The starting design is a 64-residue minibinder set against a 4'-phosphopantetheinyl transferase N-terminal domain-containing protein.

Target: MITSANKCSRAKPQLPQLLAVYSTDLAAVLCADQQLHGLSVHELQQAAQYAAPQRQQQFLAGRALIRAAVTQLKPQVSNQDIVIVRASNGAPELMVQGQRWHCSISHTEGAALVGVSASHAMGVDIERSRAPKQLPLLLKRFADGFLAGLSATVSTSEFSRRWTLAEAVTKYQQGLLMRTLQQPFDVYQAAATWHQVAVFQLAIYHPDLPAEKLRLVDFNQLTE

Starting binder: MSDDDDDELRDVVIALFFFADDGFDEDNGELAEELREKIAKMDADELEDFFERYMREYRFGFDV

A model of the two together, with the target as the first chain:
């Protein structure tokens, strides 16, 4: 073990350039965040505007995950130095110590996924694995695009991989999902990272970053 | 004539809408018919705007 420590001291571990954090237990995320007092009064007021408690939980958990990810990448940053605002199109914009960072937030019933980077834009998406009831219509419409090569017997898992990447690409481009679905899937999958946990399919689109510089973790792994 | 193109887009928008919205029960024929009637009055630009606005709110967690 001592010789391993000597090697580690020479080749210092590098932080990832993109950190993605997910949780499938949003109540635990919020409980942990309350102990750290990370959410702002403005964010709590914003969440209270949602009628549905699930939407309030999803909104707050996404913000808590962003703060956890920033703290992991830059442990010396205080919570008051982490500011998340909404762009005019509704997308989150992240400022860390007055500097623009990149982020993407996705949530669904019972789960959330965020991506954070000081240097590289990304898109993320998390969905329950499912297939549309009108699958033949979508397969035909997007046969030359994101659903190319799929048949009516496509698995729910494989359809969800296509769908989550289409959403992640659209968020990265700040574009239109229908336009993304018309694009050739093979072009985008080269910069995609997928993960499946329970019923959830996760996708991260990272076109400017090799997979070795990306780290995807469960929120529980951050809180020891 | 753009009516045939609009009908195809309507069918695609409906299929994407039901898929994107888990809580929307497409087996409920009355609710699905109400959605189809609303969309039937939209032209292609309105349909694209309707769907992308809905997906933006769903995707970013805003409720309108």
């Amino acid at each position: 073990m001592i010789t391993s420590a000597n090697k580690c001291s020479r080749a210092k571990p590098q932080l990832p350039q993109l950190l993605a954090v997910y949780s499938t237990d949003l109540a635990a995320v919020l409980c942990a965040d309350q102990q750290l007092h990370g959410l702002s009064v403005h964010e709590l007021q914003q969440a209270a505007q949602y009628a549905a408690p699930q939407r309030q939980q999803q909104f707050l958990a996404g913000r808590a995950l962003i703060r956890a990810a920033v703290t992991q990448l830059k442990p010396q940053v205080s919570n008051q130095d982490i500011v998340i605002v909404r762009a005019s199109n509704g997308a989150p914009e992240l400022m860390v110590q007055g500097q623009r960072w990149h982020c993407s937030i996705s949530h669904t019933e019972g789960a959330a996924l965020v991506g954070v980077s000081a240097s590289h834009a990304m898109g993320v998406d998390i969905e329950r694995s499912r297939a549309p009831k009108q699958l033949p219509l979508l397969l035909k419409r997007f046969a030359d695009g994101f659903l190319a090569g799929l048949s009516a017997t496509v698995s729910t898992s494989e359809f969800s991989r296509r769908w989550t990447l289409a959403e992640a690409v659209t968020k990265y481009q700040q574009g239109l999902l229908m336009r993304t679905l018309q694009q050739p899937f093979d072009v985008y999958q080269a910069a995609a990272t997928w993960h499946q946990v329970a019923v959830f399919q996760l996708a991260i689109y990272h076109p400017d970053l090799p997979a070795e510089k990306l780290r995807l973790v469960d929120f529980n792994q951050l809180t020891e | 004539m753009s009516d045939d193109d609009d009908d195809e887009l309507r069918d695609v928008v409906i299929a994407l809408f039901f898929f994107a919205d888990d809580g929307f029960d497409e087996d409920n024929g009355e609710l699905a018919e109400e959605l189809r009637e609303k969309i039937a009055k939209m032209d292609a630009d309105e349909l694209e705007d309707f769907f992308e606005r809905y997906m933006r709110e769903y995707r970013f967690g805003f409720d309108v």

On binder helix 1, V12, L16 and F19 lie along a largely hydrophobic target surface that includes L137, L138, F142, F159 and W163. Helix 3 meets target L176, L177 and M178, acidic loop residues pair with target R130 and K133, and the tail rests on target R86 and G90.

All structures and binding outcomes here come from a prediction model, not from experiment. Edited residues are always the binder's, and their partners are the target's.

## Mutant 1

What does D22E/G61D do to the starting design, where D22 pairs with target R130 and G61 grazes Y50 and R55?

Prediction: The ranking holds about level, and the start remains the current lead. E22 keeps the salt bridge and hydrogen-bonds to T108, but sits near acidic E109 and E127, which may offset the gain. D61 makes little contact.

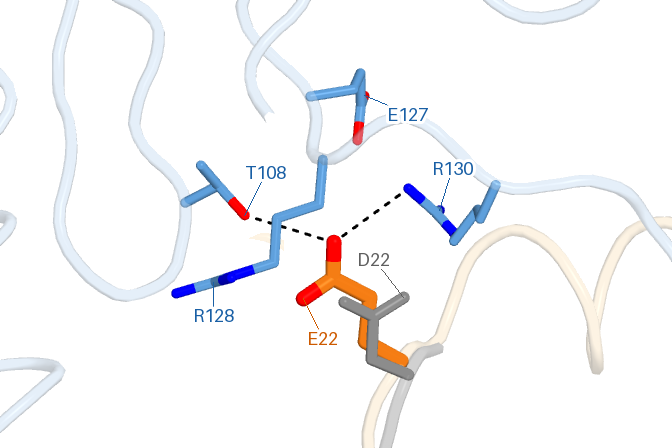
D22E beside target T108, E127 and R130, with the old side chain gray, the new one orange and target residues blue. Throughout, dashed lines are the polar contacts of just the one model drawn; a bond that most other predictions lack is treated as absent in the text.

## Mutant 2

How does D11Q/D22N/E52R/F62Y fare? D11 brushes target L137, D22 pairs with R130, E52 hydrogen-bonds to the L177 and M178 backbone, and F62 rests on R86 and G90.

Prediction: It ranks far worse, with no reliable pose. Arginine cannot accept hydrogen bonds as glutamate does, and N22 lacks the charge for a salt bridge. Either could contribute.

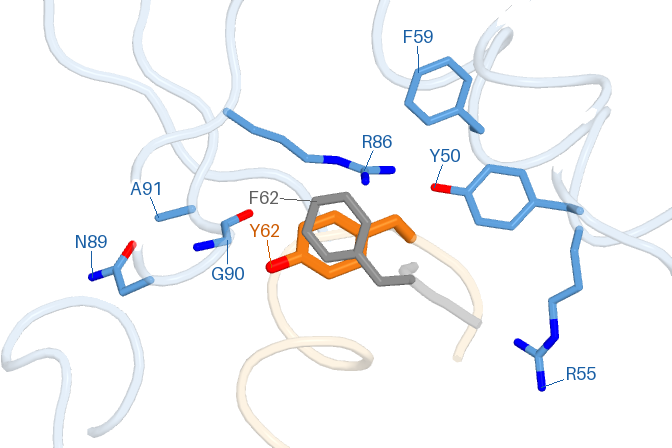
F62Y near target R86, N89 and G90.

## Mutant 3

What follows from L16E/F19T/F60Y? L16 and F19 flank target W163, while F60 skims H107 and K171.

Prediction: The mutant comes out far behind, and its placement is uncertain. Charging one hydrophobic side chain and shrinking another probably undermines the packing of helix 1.

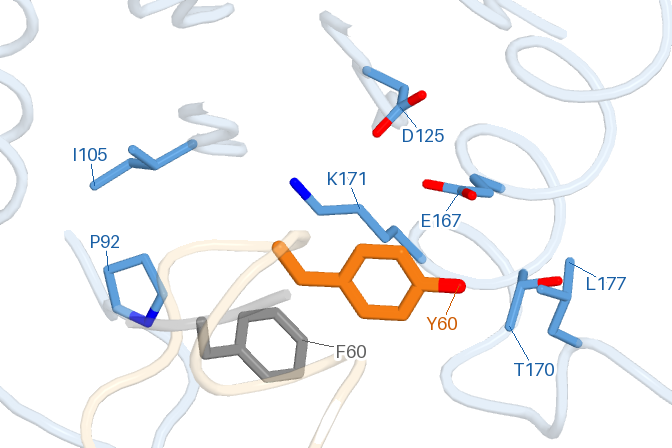
F60Y near target P92, E167 and K171.

## Mutant 4

K41 has no lasting partner, and G61 grazes target Y50 and R55. Does K41D/G61D matter?

Prediction: The score hardly moves. D61 reaches target F59, R63 and H107, while D41 stays clear. Added contacts need not raise predicted affinity.

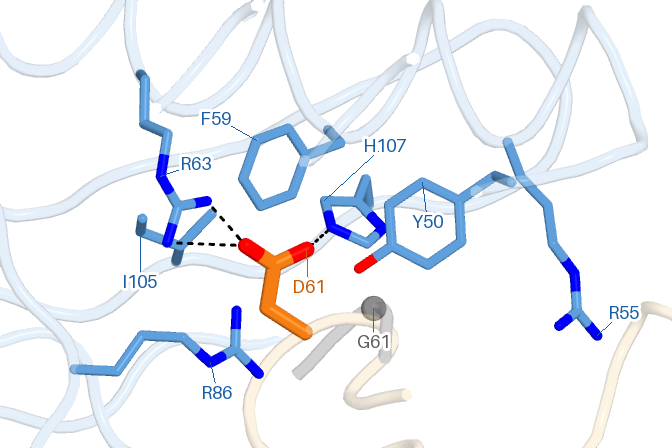
G61D among target F59, R63 and H107.

## Mutant 5

Where does F19Y/E52D/F60Y/F62E rank? F19 lies against target R130 through P132, F159 and W163. E52 holds L176 through M178, F60 skims H107 and K171, and F62 covers R86 and G90.

Prediction: It is superior by the score and becomes the current lead. Y19 keeps the ring's packing and adds a hydrogen bond to the R130 backbone, a plausible but unisolated source of the gain. D52 loses the M178 bond, Y60 brushes E167, and E62 moves onto target F59.

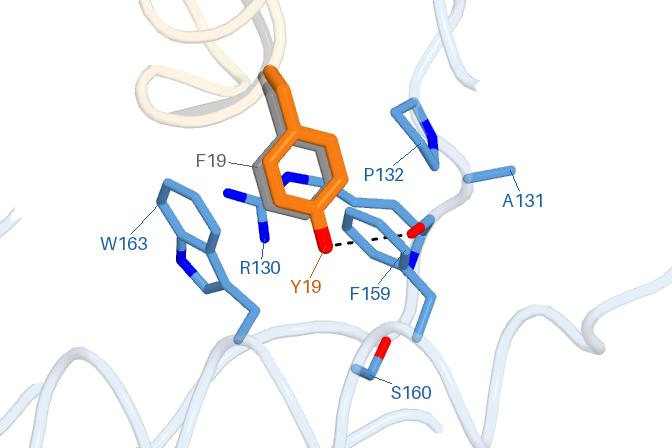
F19Y against target R130, P132, F159 and W163.

## Mutant 6

What about M1K/E8D/V12L/A15G? M1 brushes target R141, E8 pairs with K140, V12 nestles against L137, R141 and F142, and A15 meets Q134.

Prediction: Predicted affinity falls. D8 keeps the salt bridge, but L12 shifts to L138 and binder L16 loses F142, M178 and L181. The bulkier leucine may displace helix 1, and glycine may loosen it.

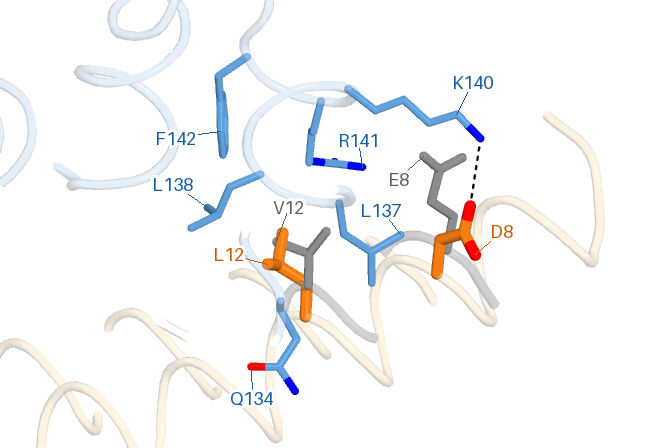
V12L and E8D near target L137, L138 and K140, with the old binder overlaid on the new pose.

## Mutant 7

How does E8Q/F51L/D52G/R59Y compare? E8 pairs with target K140, F51 covers L177 and M178, D52 bonds to the L177 backbone, and R59 pairs with E127 and E167.

Prediction: It is inferior by the score. The salt bridges and backbone bond disappear, and L51 retains only M178. Y59 hydrogen-bonds to E167, probably too little to compensate.

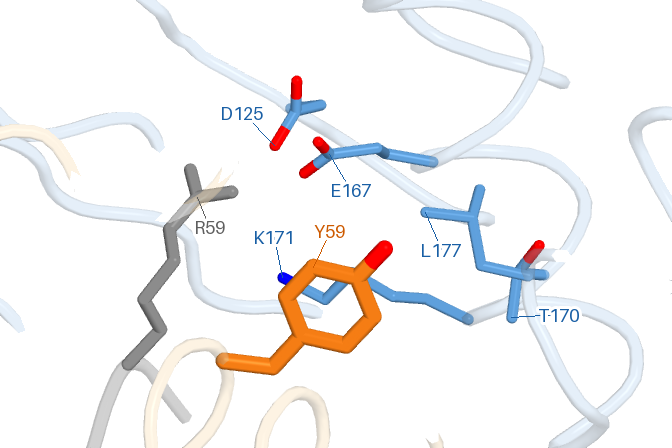
R59Y near target E167 and K171, with the old binder overlaid on the new pose.

## Mutant 8

I14 has no stable partner, D52 holds target L176 and L177, and E62 leans on target F59. What does I14L/D52E/E62L bring?

Prediction: Predicted affinity rises, and these edits carry forward. The longer E52 regains the M178 backbone bond, L62 settles on R86 and G90, and binder Y60 reaches P92. These contacts may explain the gain, since L14 stays off the target.

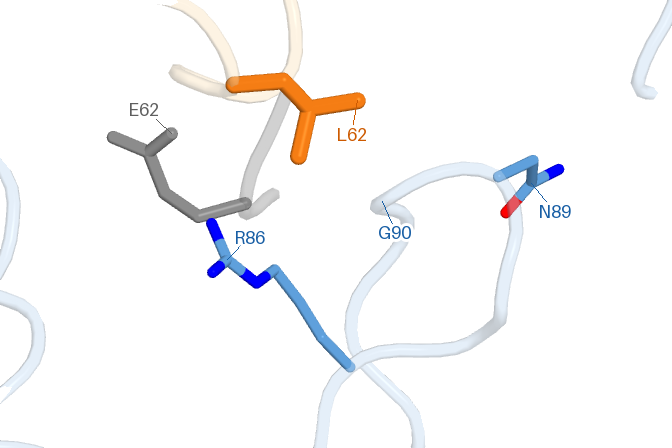
E62L by target R86 and G90, with the old binder overlaid on the new pose.

## Mutant 9

What happens with D27A/F51Y/R56T? D27 pairs with target K133, F51 covers L177 and M178, and R56 rests on N89.

Prediction: The combination is computed to be strongly unfavorable. A27 loses the salt bridge, Y51 loses L177, and T56 hardly reaches N89. Binder L16 and A20 also shed contacts, so the added hydroxyl may disturb a shared hydrophobic patch.

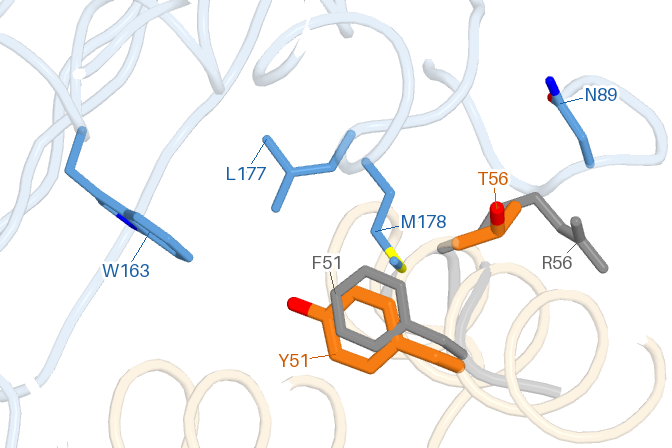
F51Y and R56T near target N89, L177 and M178.

## Mutant 10

How does D22E/Y58L/G61D perform? D22 engages target T108 and R130, Y58 has no regular partner, and G61's backbone bonds to Y50.

Prediction: It comes out ahead and becomes the current lead. E22 adds a bond to the R128 backbone. D61 pairs with target R55 and hydrogen-bonds to H107 and, through its backbone, R86. Both edits together were neutral in mutant 1, so the remodelled tail or L58, itself off the target, may make the difference.

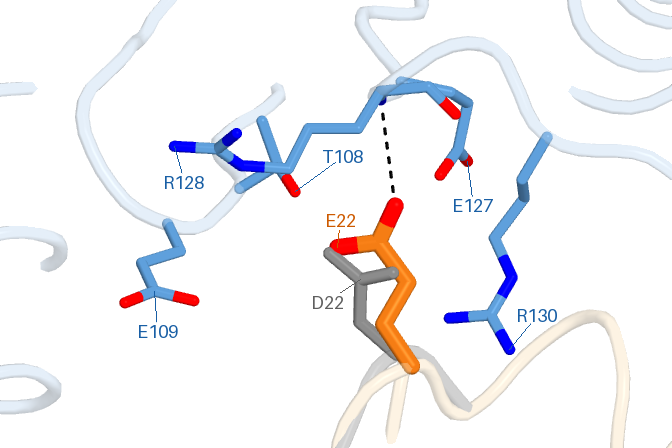
D22E among target T108, R128 and R130.

## Mutant 11

D11 only brushes target L137, and F24 has no lasting target contact. Does D11Q/F24I change anything?

Prediction: It ranks better, and both edits are kept. Q11 still only brushes L137 and I24 stays clear, so the contacts do not explain the gain.

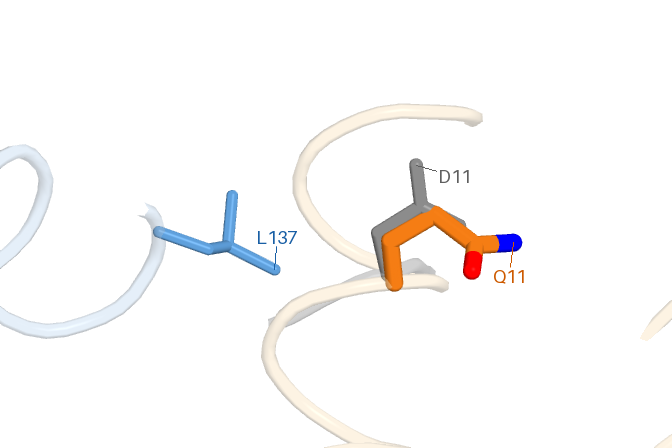
D11Q beside target L137.

## Mutant 12

What comes of V12L/A15P/R56N/Y60N? V12 meets target L137, R141 and F142, A15 meets Q134 and L138, R56 touches N89, and Y60 lies over G90 through P92.

Prediction: Predicted affinity falls sharply. Both asparagines bond to the N89 backbone, but N60 loses P92, P15 loses L138, and binder L16 loses L181. Proline probably distorts helix 1, though its effect is not isolated.

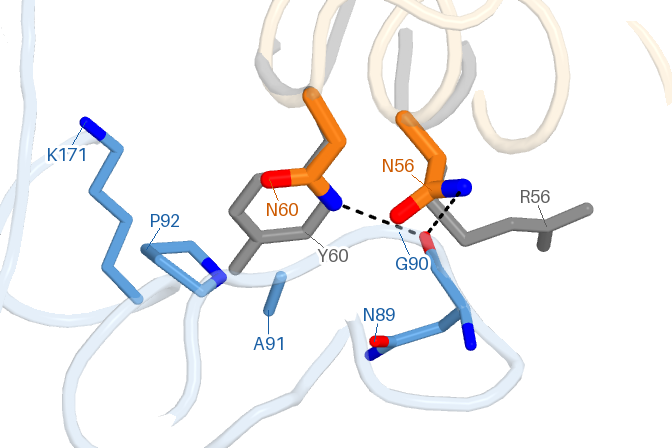
Y60N and R56N near target N89, G90 and P92.

## Mutant 13

Of D4, N28 and V64, only V64 touches the target, at Q49. What does D4A/N28G/V64L do?

Prediction: The ranking is essentially unchanged, and the current lead stays. L64 lets go of Q49, suggesting that this contact matters little.

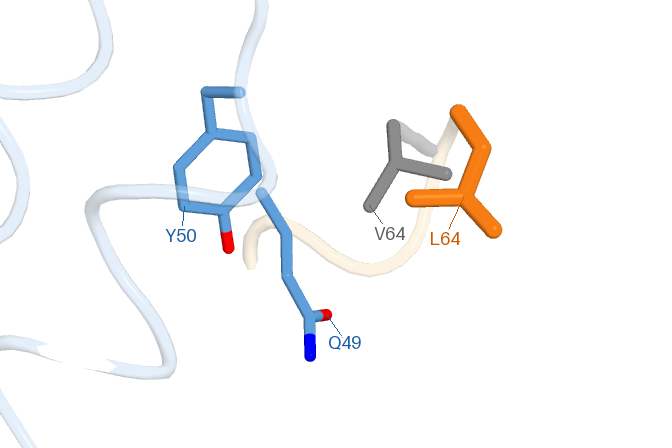
V64L near target Q49 and Y50.

## Mutant 14

How does L16R/A20S/E26F/E52I rank? L16 sits among target L138, F142, W163, M178 and L181, and A20 touches W163. E26 grazes K133 and Q134, and E52 bonds to the L177 and M178 backbone.

Prediction: It lands far behind, without a dependable pose. Likely causes are a charge in the hydrophobic pocket and an isoleucine side chain that cannot hydrogen-bond.

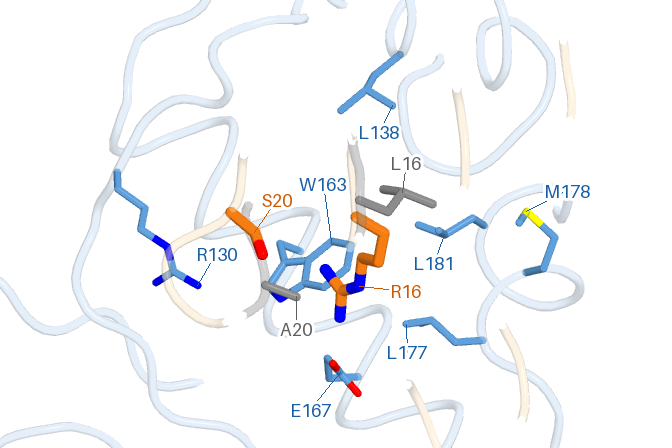
L16R and A20S near target L138, W163 and M178, with the mutant overlaid on the earlier pose.

## Mutant 15

What about L16F/E52Q/L62F? L16 fills the pocket by target W163, E52 holds L176 through M178, and L62 rests on G90.

Prediction: It is far inferior by the score. F16 keeps leucine's partners and F62 adds A91 and Q174, but Q52 loses the backbone bonds, and binder E22 and Y60 lose contacts too. The missing carboxylate or crowding by the rings could be responsible.

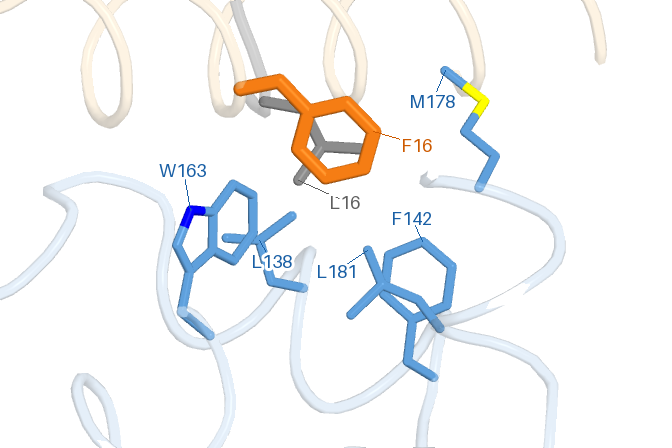
L16F among target L138, F142, W163, M178 and L181.

## Mutant 16

Where does E8P/L9I/F51K/D61M land? E8 and L9 skim target R141, F51 covers L177 and M178, and D61 engages Y50, R55, R86 and H107.

Prediction: It ranks much worse, and no trustworthy pose emerges. A proline in helix 1, a charge against hydrophobic residues and the lost acid at 61 are all plausible causes.

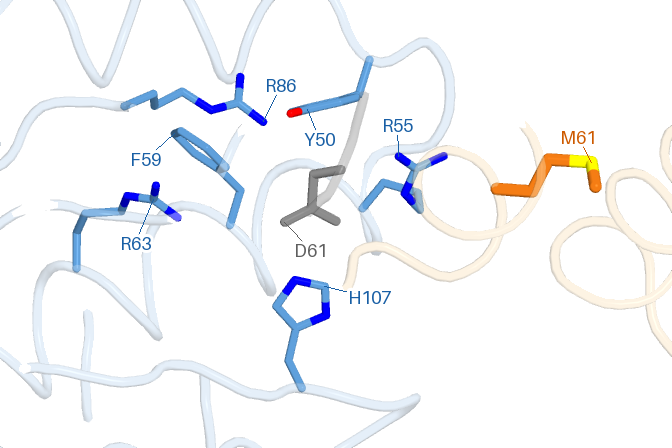
D61M near target R55, R86 and H107, with the mutant overlaid on the earlier pose.

## Mutant 17

How does L16F/E52A/D61E fare? L16 occupies the pocket by target W163, E52 bonds to the L177 and M178 backbone, and D61 pairs with R55.

Prediction: It is computed to be highly unfavorable. A52 loses the backbone bonds, E61 trades target R55 for R63 and R86, and F16 keeps its partners while binder A20 leaves W163. As in mutant 15, L16F accompanies the loss of E52, so their effects cannot be separated.

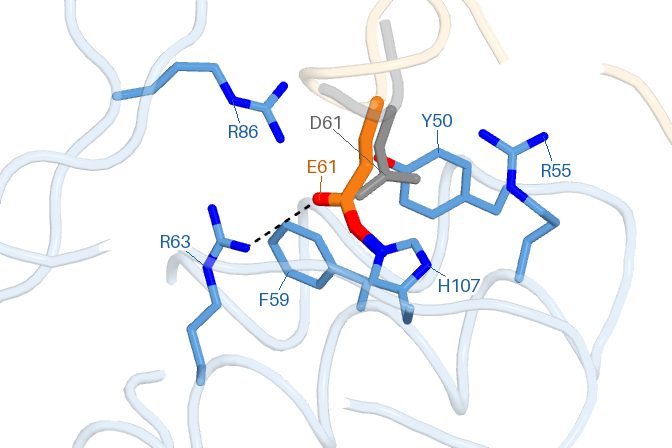
D61E among target R55, R63, R86 and H107.

## Mutant 18

Y19 bonds to target R130 and lies against P132, F159 and W163, while F51 covers L177 and M178. What does Y19D/F51L do?

Prediction: Predicted affinity drops steeply, and the pose is unresolved. F51L appeared in the milder setback of mutant 7, which makes replacing the ring at 19 with a small charged group the likelier cause.

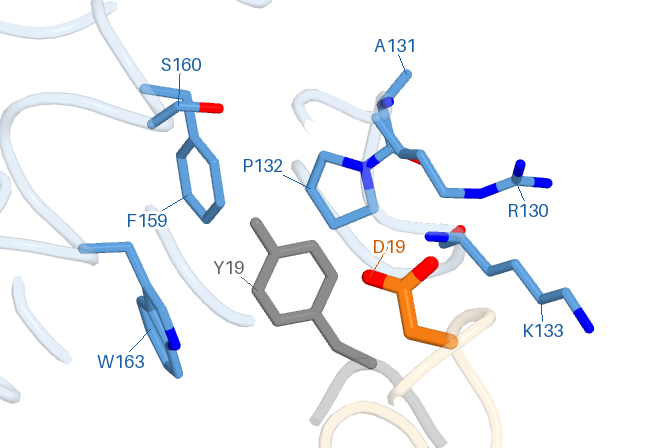
Y19D near target R130, P132, F159 and W163.

## The final design and what the target wants

Mutant 11 is the overall best. It ranks far better than the start, with a confidently predicted interface, and carries D11Q/I14L/F19Y/D22E/F24I/Y58L/F60Y/G61D/F62L.

Final binder: MSDDDDDELRQVVLALFFYADEGIDEDNGELAEELREKIAKMDADELEDFFERYMRELRYDLDV

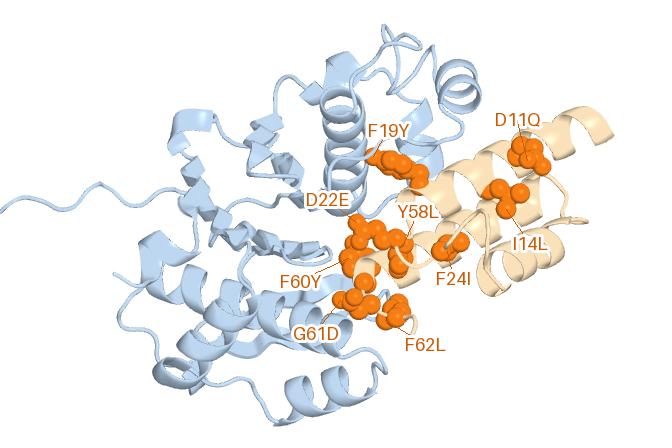
The final complex, with the target pale blue, the binder pale orange and side chains that differ from the start as orange spheres.

The predictions favor a closely fitted hydrophobic face on binder helix 1: valine at 12, alanine at 15 and 20, and leucine at 16 in the pocket by target W163. Position 19 suits an aromatic ring, with tyrosine also bonding to the target R130 backbone.

On helix 3, they favor F51 against target L177 and M178, and a carboxylate at 52 for the backbone there, with glutamate reaching further than aspartate. Binder R59 complements target E167, and Y60 covers target G90 through P92. In the loops, acids at 22, 27 and 61 suit target R130, K133 and R55, and leucine at 62 rests on target G90.

Since every mutant combines edits, the cautions are inferences. The predictions argue against charge at binder positions 16, 19 or 51, extra bulk at 12 or 16, proline or glycine along the contact stretch of helix 1, and any loss of the acid at 52.